User: The target is an ATP-dependent zinc protease from Cytophagia, and the binder is an 88-residue minibinder. How does the starting design sit on it?

Target: MFKKAITIGRADKVDLPDFMLFNIDAKVDSGAYTSAINCSKVKVKTVDGEKVLCFSIPGNRIHEKKARSFSTTNFVQKRIKSSNGSIEERYVIKTHIELFGHKILTEFSLSDRSKMKFPILLGRKLLRQGFVIDVRKKNLSFQKKHKNEDSSTLKK

Starting design: DKELDKLRDKILKIIVKILRKILANKKLARYLRKAFKRQGYNFNLMANGVENELASKGSPETRFKRVMDYLKEMAQIVVQDALDQARQ

The two are predicted to dock like this:
């Protein structure tokens, strides 16, 4: 819980440092409890008797030529209620998100929905940690990050 | 300059090759997965992040700096876990 509430806009560019993904488009989705990453090729396979979750983030969603591929044995399957009230089972991972200078460990469900415009949706589980939403604004975290980087590079 | 960028790309390829060997070593990979998990991180995701950087957009200088900073963080995670384990 932050000492002072942090204003977040309707959309931003955020970092997933554990993925080495930076300035990734994200939308605030207060209608969902659990945050989501829009993935493709989500599947579980067995390797040497151990279940491995595999997924890719399409390159076009992260402004890259190639998709980025990931695998992990560290996942769970949970029932996720979408904003329209439907319930589906999704794989869930814990990873860090960085915004407003804070590195926060939180859960992300893996959503395999090719129609989604944003690779990341920020749900209430993350937002309740001290964010206030101003729907009139966007990219507030990105602007703060860019301003701090410019100050750091310009100082001698 | 062009020669420094060529060296950076060569070093990045070597780093990824070493990382892939670490991932293929079942005992070492399992140890690292446990160490990272105790510290709240996911080793496989971070290792995949480094591997994926070879094909990313950006200058060789930018990619090299990102990977070096990232490797420093990964090393710090291992060191912190070792210190925590020794204090138990």
């Amino acid at each position: 819980m932050f000492k002072k509430a942090i204003t977040i806009g309707r959309a931003d560019k955020v970092d997933l440092p554990d993925f080495m993904l930076f300035n990734i488009d994200a939308k605030v989705d207060s209608g969902a409890y659990t945050s989501a990453i829009n993935c493709s090729k989500v599947k579980v396979k067995t390797v040497d008797g151990e279940k491995v979750l595999c997924f890719s983030i399409p390159g076009n969603r992260i402004h890259e030529k190639k998709a980025r591929s990931f695998s992990t044995t560290n996942f769970v399957q949970k029932r996720i209620k979408s904003s329209n009230g439907s319930i589906e089972e999704r794989y869930v991972i814990k990873t860090h998100i960085e915004l407003f200078g804070h590195k926060i460990l939180t859960e992300f469900s893996l959503s395999d929905r090719s129609k989604m415009k944003f690779p990341i949706l920020l749900g209430r589980k993350l937002l309740r940690q001290g964010f206030v939403i101003d729907v009139r604004k966007k990219n507030l975290s990105f602007q703060k990050k860019h301003k701090n980087e410019d100050s750091s590079t310009l100082k001698k | 300059d062009k020669e420094l960028d060529k060296l950076r790309d060569k070093i990045l390829k070597i780093i990824v090759k070493i990382l892939r060997k670490i991932l293929a070593n079942k005992k070492l990979a399992r140890y690292l997965r446990k160490a990272f998990k105790r510290q709240g991180y996911n080793f496989n995701l971070m290792a995949n992040g480094v591997e994926n950087e070879l094909a990313s957009k950006g200058s060789p200088e930018t990619r090299f700096k990102r990977v070096m900073d990232y490797l420093k963080e990964m090393a710090q995670i291992v060191v912190q876990d070792a210190l925590d384990q020794a204090r138990q």

Expert: Binder helix 3 lies at the centre. Its L45 rests against target F19, F55 and F70, its N48 and N52 hydrogen-bond to the backbone of a target strand at S71 and S69, and its E53 pairs with target R68. From helix 4, binder Y70 reaches target P17, D18 and M20, while helix 2 adds salt bridges to target D48 and E50. All structures and binding outcomes here come from computation, not experiment. Each step changes the template, meaning the best design so far.

User: What does E53K do in the first step?

Expert: Predicted binding is much weaker. Binder E53 lies against target M20 and forms a salt bridge with target R68. The variant has no reliable pose, so its contacts are unknown, but a lysine beside that arginine would probably turn attraction into repulsion.

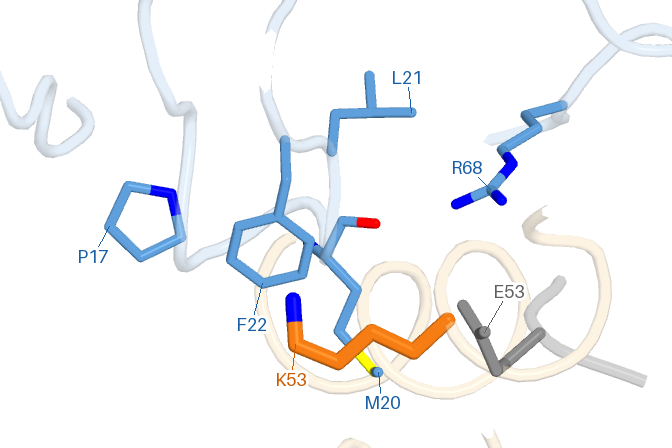
E53K overlaid on the template's pose, with the old side chain in gray, the new one in orange and target residues, including M20 and R68, in blue. Dashes in these pictures mark polar contacts in a single prediction; the text follows the consensus of the predictions, so the two can differ.

User: How about L45F?

Expert: It gives weaker predicted binding. The binder's leucine sits among three target phenylalanines, and the variant cannot be placed with confidence. Another ring suits that greasy patch chemically, but may be too bulky or rigid for the space.

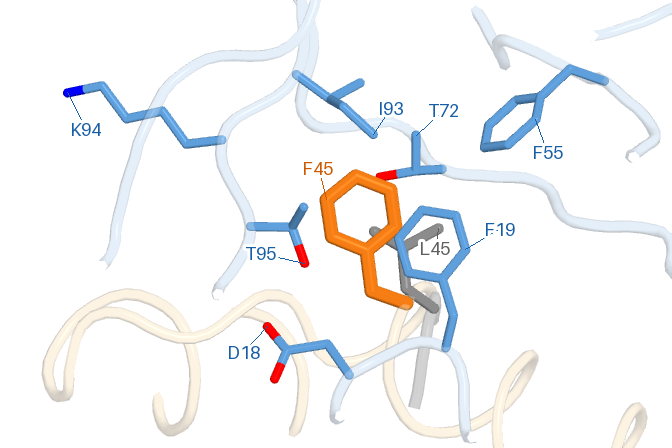
L45F overlaid on the template's pose, near target F19, F55 and T72.

User: And G49M?

Expert: Predicted binding becomes far weaker. Binder G49, in helix 3, only grazes target F19, M20 and F70. No dependable pose emerges for methionine. The glycine probably lets the helix lie close to the target, leaving little room for a long side chain.

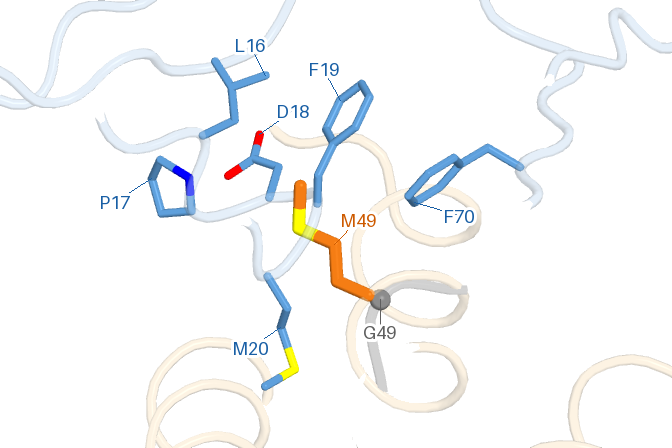
G49M overlaid on the template's pose, near target F19, M20 and F70.

User: What happens with L45Y/K57L?

Expert: The pair makes predicted binding much weaker, and the new contacts are uncertain. Tyrosine brings a ring and a polar hydroxyl to the target's phenylalanine patch, while leucine replaces a binder loop lysine that leans on target K65. Crowding at position 45 would agree with L45F, but either change could contribute.

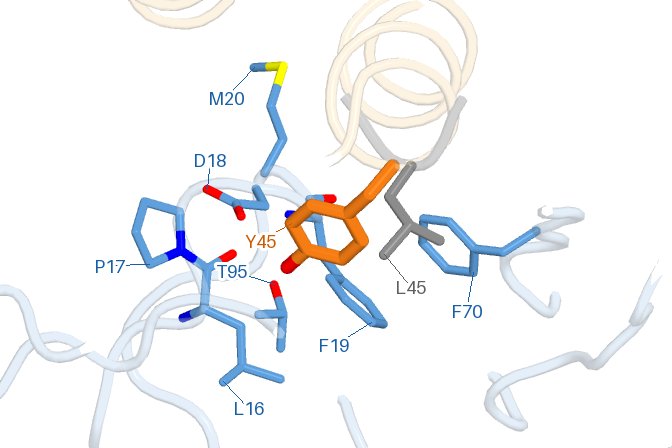
L45Y overlaid on the template's pose, near target D18, F19 and F70.

User: What about M46R/R66F?

Expert: Much weaker binding is predicted. In the template, M46 of helix 3 touches target D18 and shares a backbone hydrogen bond with it, and R66 of helix 4 rests on target F22. Arginine near an aspartate and a ring near a ring both sound reasonable, yet the variant has no trustworthy pose to explain the loss.

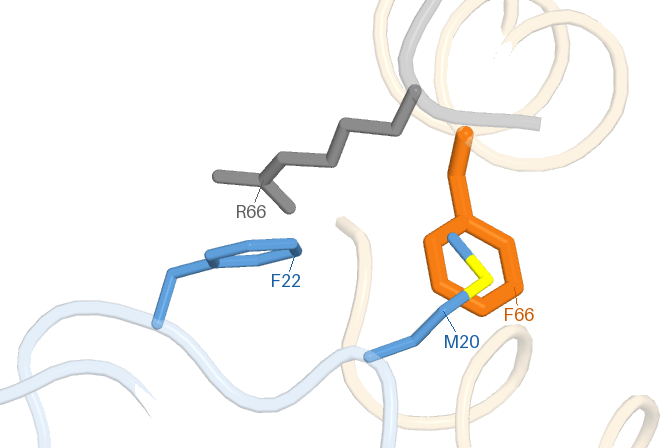
R66F overlaid on the template's pose, near target M20 and F22.

User: How does Y41S/R66Y fare?

Expert: Here too, predicted binding is far weaker, with no reliable placement. Binder Y41, in a loop, lies against target H96, and serine may be too short to reach it. Position 66 again trades a charge for a ring, but the two effects cannot be separated.

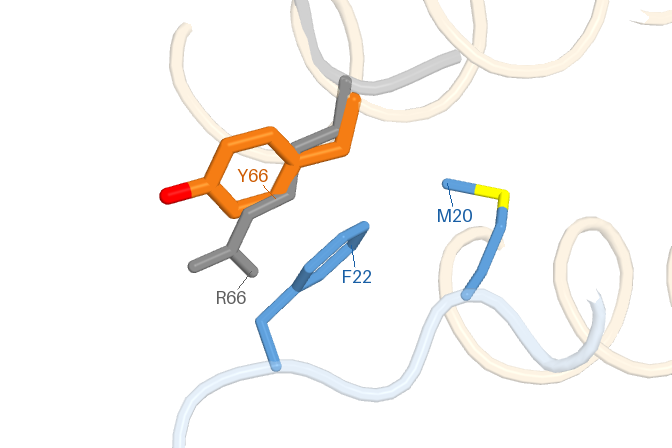
R66Y overlaid on the template's pose, near target M20 and F22.

User: What does K57P do?

Expert: Predicted binding is weaker. The binder loses the lysine that touches target K65, and where the proline settles is uncertain. Proline restricts the backbone and lacks an amide hydrogen, which may not suit this loop.

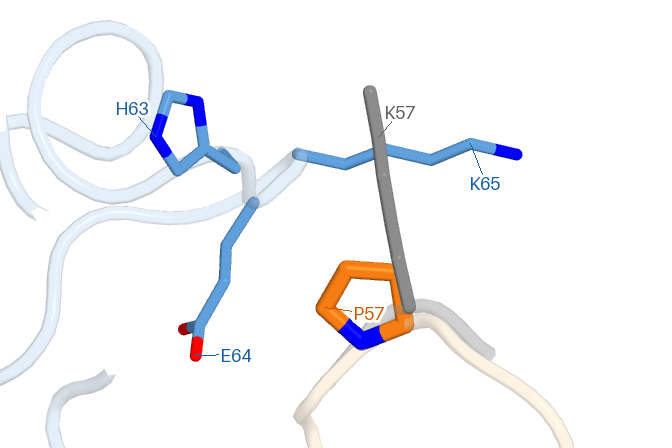
K57P beside target H63, E64 and K65.

User: And R66S alone?

Expert: That step also gives weaker predicted binding, so the starting design remains the template. Serine probably cannot match the arginine's reach to target F22, though without a dependable pose the cause stays open.

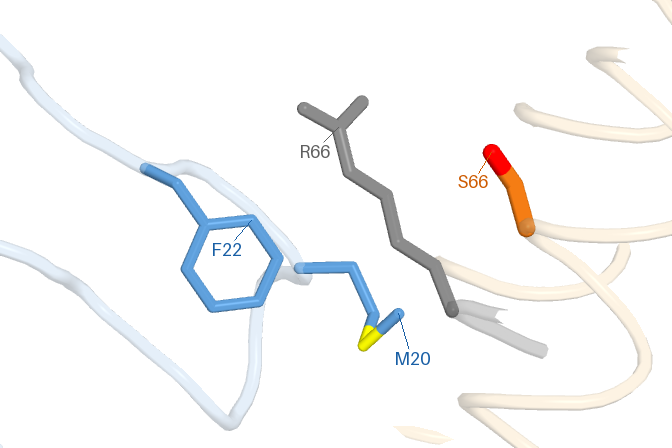
R66S beside target M20 and F22.

User: What comes of L45I/K57Q?

Expert: Predicted binding is much stronger, and both changes enter the template. Binder I45 keeps target F19 and F70, leaves F55, and picks up D18 and T72. Where the lysine leaned on target K65, binder Q57 rests on target E64 and makes a backbone hydrogen bond to it.

Elsewhere, binder Y41 gains contact with target D18 and a hydrogen bond to target K103. Binder N44 loses target T72, binder M46 loses its backbone bond, and binder Y70 stops packing against target P17. Compact, branched isoleucine may fit the patch better, and glutamine removes a positive charge near target K65, but neither change can take the credit alone.

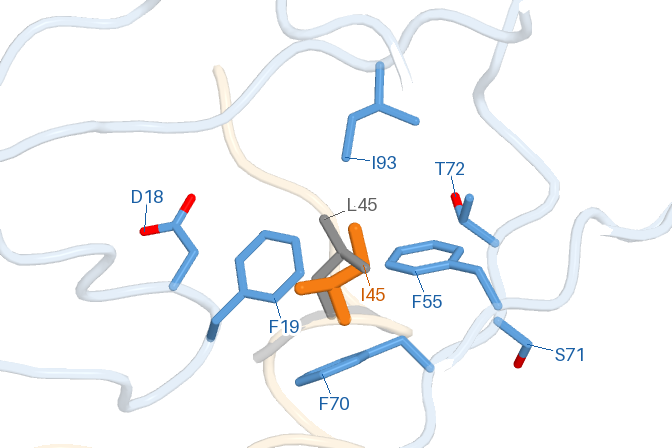
L45I among target D18, F19, F55, F70 and T72.

User: What does N42D do from there?

Expert: It makes predicted binding much stronger and is carried forward. In the binder loop before helix 3, N42 hydrogen-bonds to target T72, whereas D42 bonds to both T72 and N74. Aspartate is nearly the same size but offers two charged accepting oxygens, which likely suits these neighbouring donors.

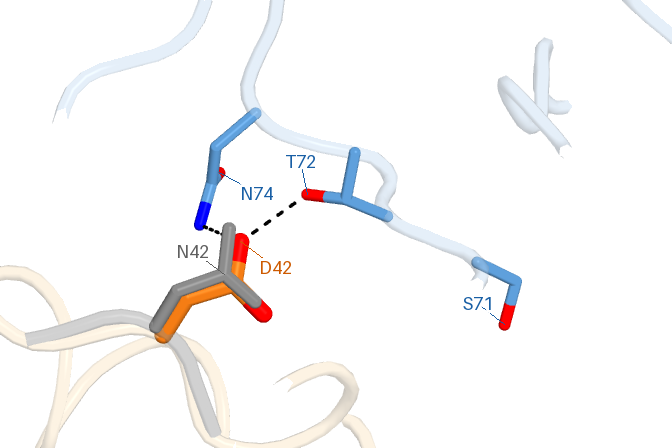
N42D beside target S71, T72 and N74.

User: How about Q57N/E73Q?

Expert: Predicted binding is about the same, so the template stays. Binder N57 keeps the contacts with target E64 and adds a hydrogen bond to the backbone of target H63, but lacks the contact Q57 now makes with target K65. In helix 4, binder E73's salt bridge to target K103 dwindles to a light touch. The effects may cancel, or both may be small.

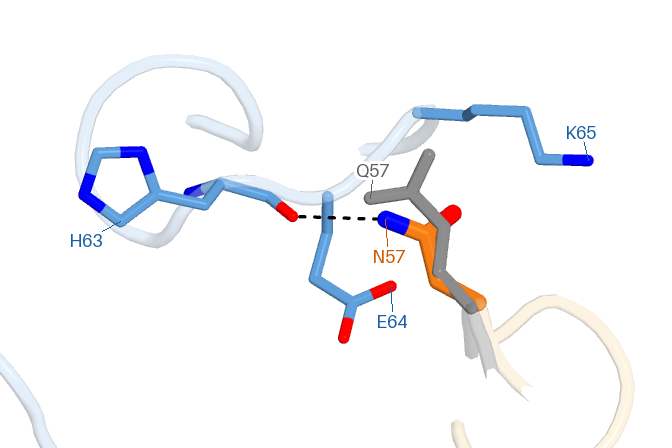
Q57N beside target H63, E64 and K65.

User: And R33T?

Expert: There is little difference in predicted binding, and the change is not kept. Binder R33, in helix 2, forms a salt bridge with target E50, while threonine only brushes target T73 and N74. Hydrogen bonds from binder D42 to target N74 and binder Y70 to target P17 also disappear. The salt bridge seems dispensable, and the N74 bond may not fully explain the benefit of N42D.

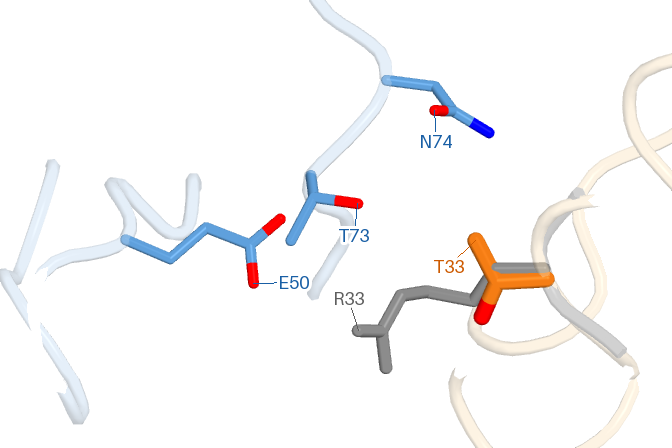
R33T beside target E50, T73 and N74.

User: What about R33K?

Expert: Predicted binding is essentially unchanged, and the template keeps its arginine. Lysine preserves the salt bridge to target E50. Binder I45 regains target F55, and binder Y70 loses its bond to target P17. Similar results with and without the charge suggest a tolerant position.

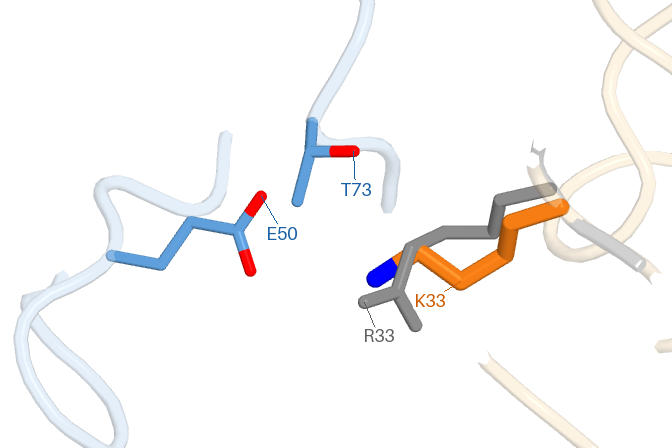
R33K beside target E50 and T73.

User: What does Y70F do on the binder?

Expert: Stronger binding is predicted, and this becomes the template. The tyrosine hydrogen-bonds to the backbone of target P17 and D18. Phenylalanine gives up those bonds but still lies against target D18 and M20. Binder I45 gains contact with target D18 and F55, binder N48 adds a hydrogen bond to target S71, and binder R66 leaves target F22. Perhaps the hydroxyl's bonds do not repay the cost of shedding water, or removing it lets helix 3 settle better.

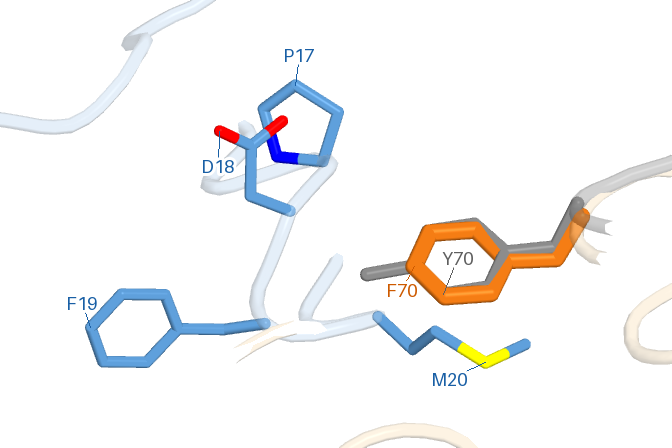
Y70F beside target P17, D18, F19 and M20.

User: How does N52L fare?

Expert: Predicted binding is weaker, so the asparagine stays. Binder L52 still touches target R68 and adds target F70, but cannot make the side-chain hydrogen bond to the backbone of target S69. Binder E53 regains a salt bridge to target R68, while the I45 and N48 contacts gained in the previous step vanish. The polar link to the strand probably positions helix 3 better than extra hydrophobic contact does.

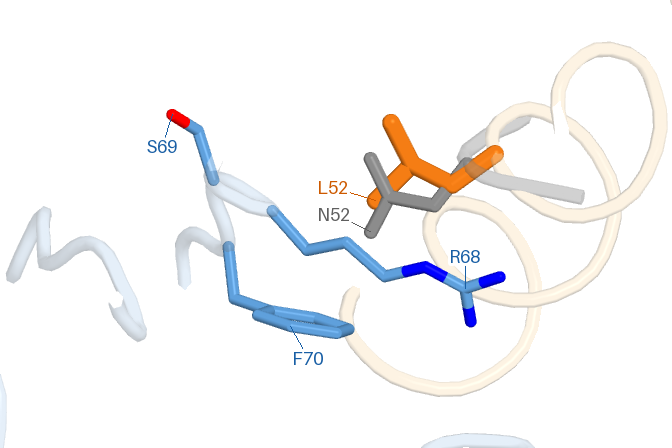
N52L beside target R68, S69 and F70.

User: Which design is best overall?

Expert: The one carrying N42D/L45I/K57Q/Y70F. Its predicted binding is much stronger than the starting design's, and its interface is modelled with confidence.

Final design: DKELDKLRDKILKIIVKILRKILANKKLARYLRKAFKRQGYDFNIMANGVENELASQGSPETRFKRVMDFLKEMAQIVVQDALDQARQ

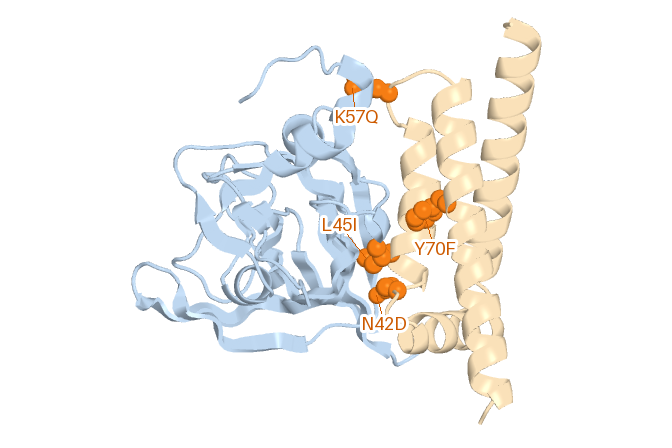
The final complex, with the target in pale blue, the binder in pale orange and the side chains that differ from the start as orange spheres.

User: What does this target want from a binder?

Expert: The predictions favor a closely fitting helix over target F19, F55 and F70, with an aliphatic side chain at binder position 45 and glycine at 49. Isoleucine at 45 does best, though it appears only alongside a change at 57. On helix 4, they favor phenylalanine over tyrosine at binder position 70, against target D18 and M20.

Around that core, they favor polar partners: binder D42 by target T72 and N74, binder N48 and N52 along the target strand, and glutamine or possibly asparagine at 57 by target E64. Binder position 33 appears forgiving.

They disfavor rings at binder position 45, methionine at 49, leucine at 52, lysine in place of E53 and proline at 57. Keeping binder R66 is also the safer choice, although its contacts do not settle why.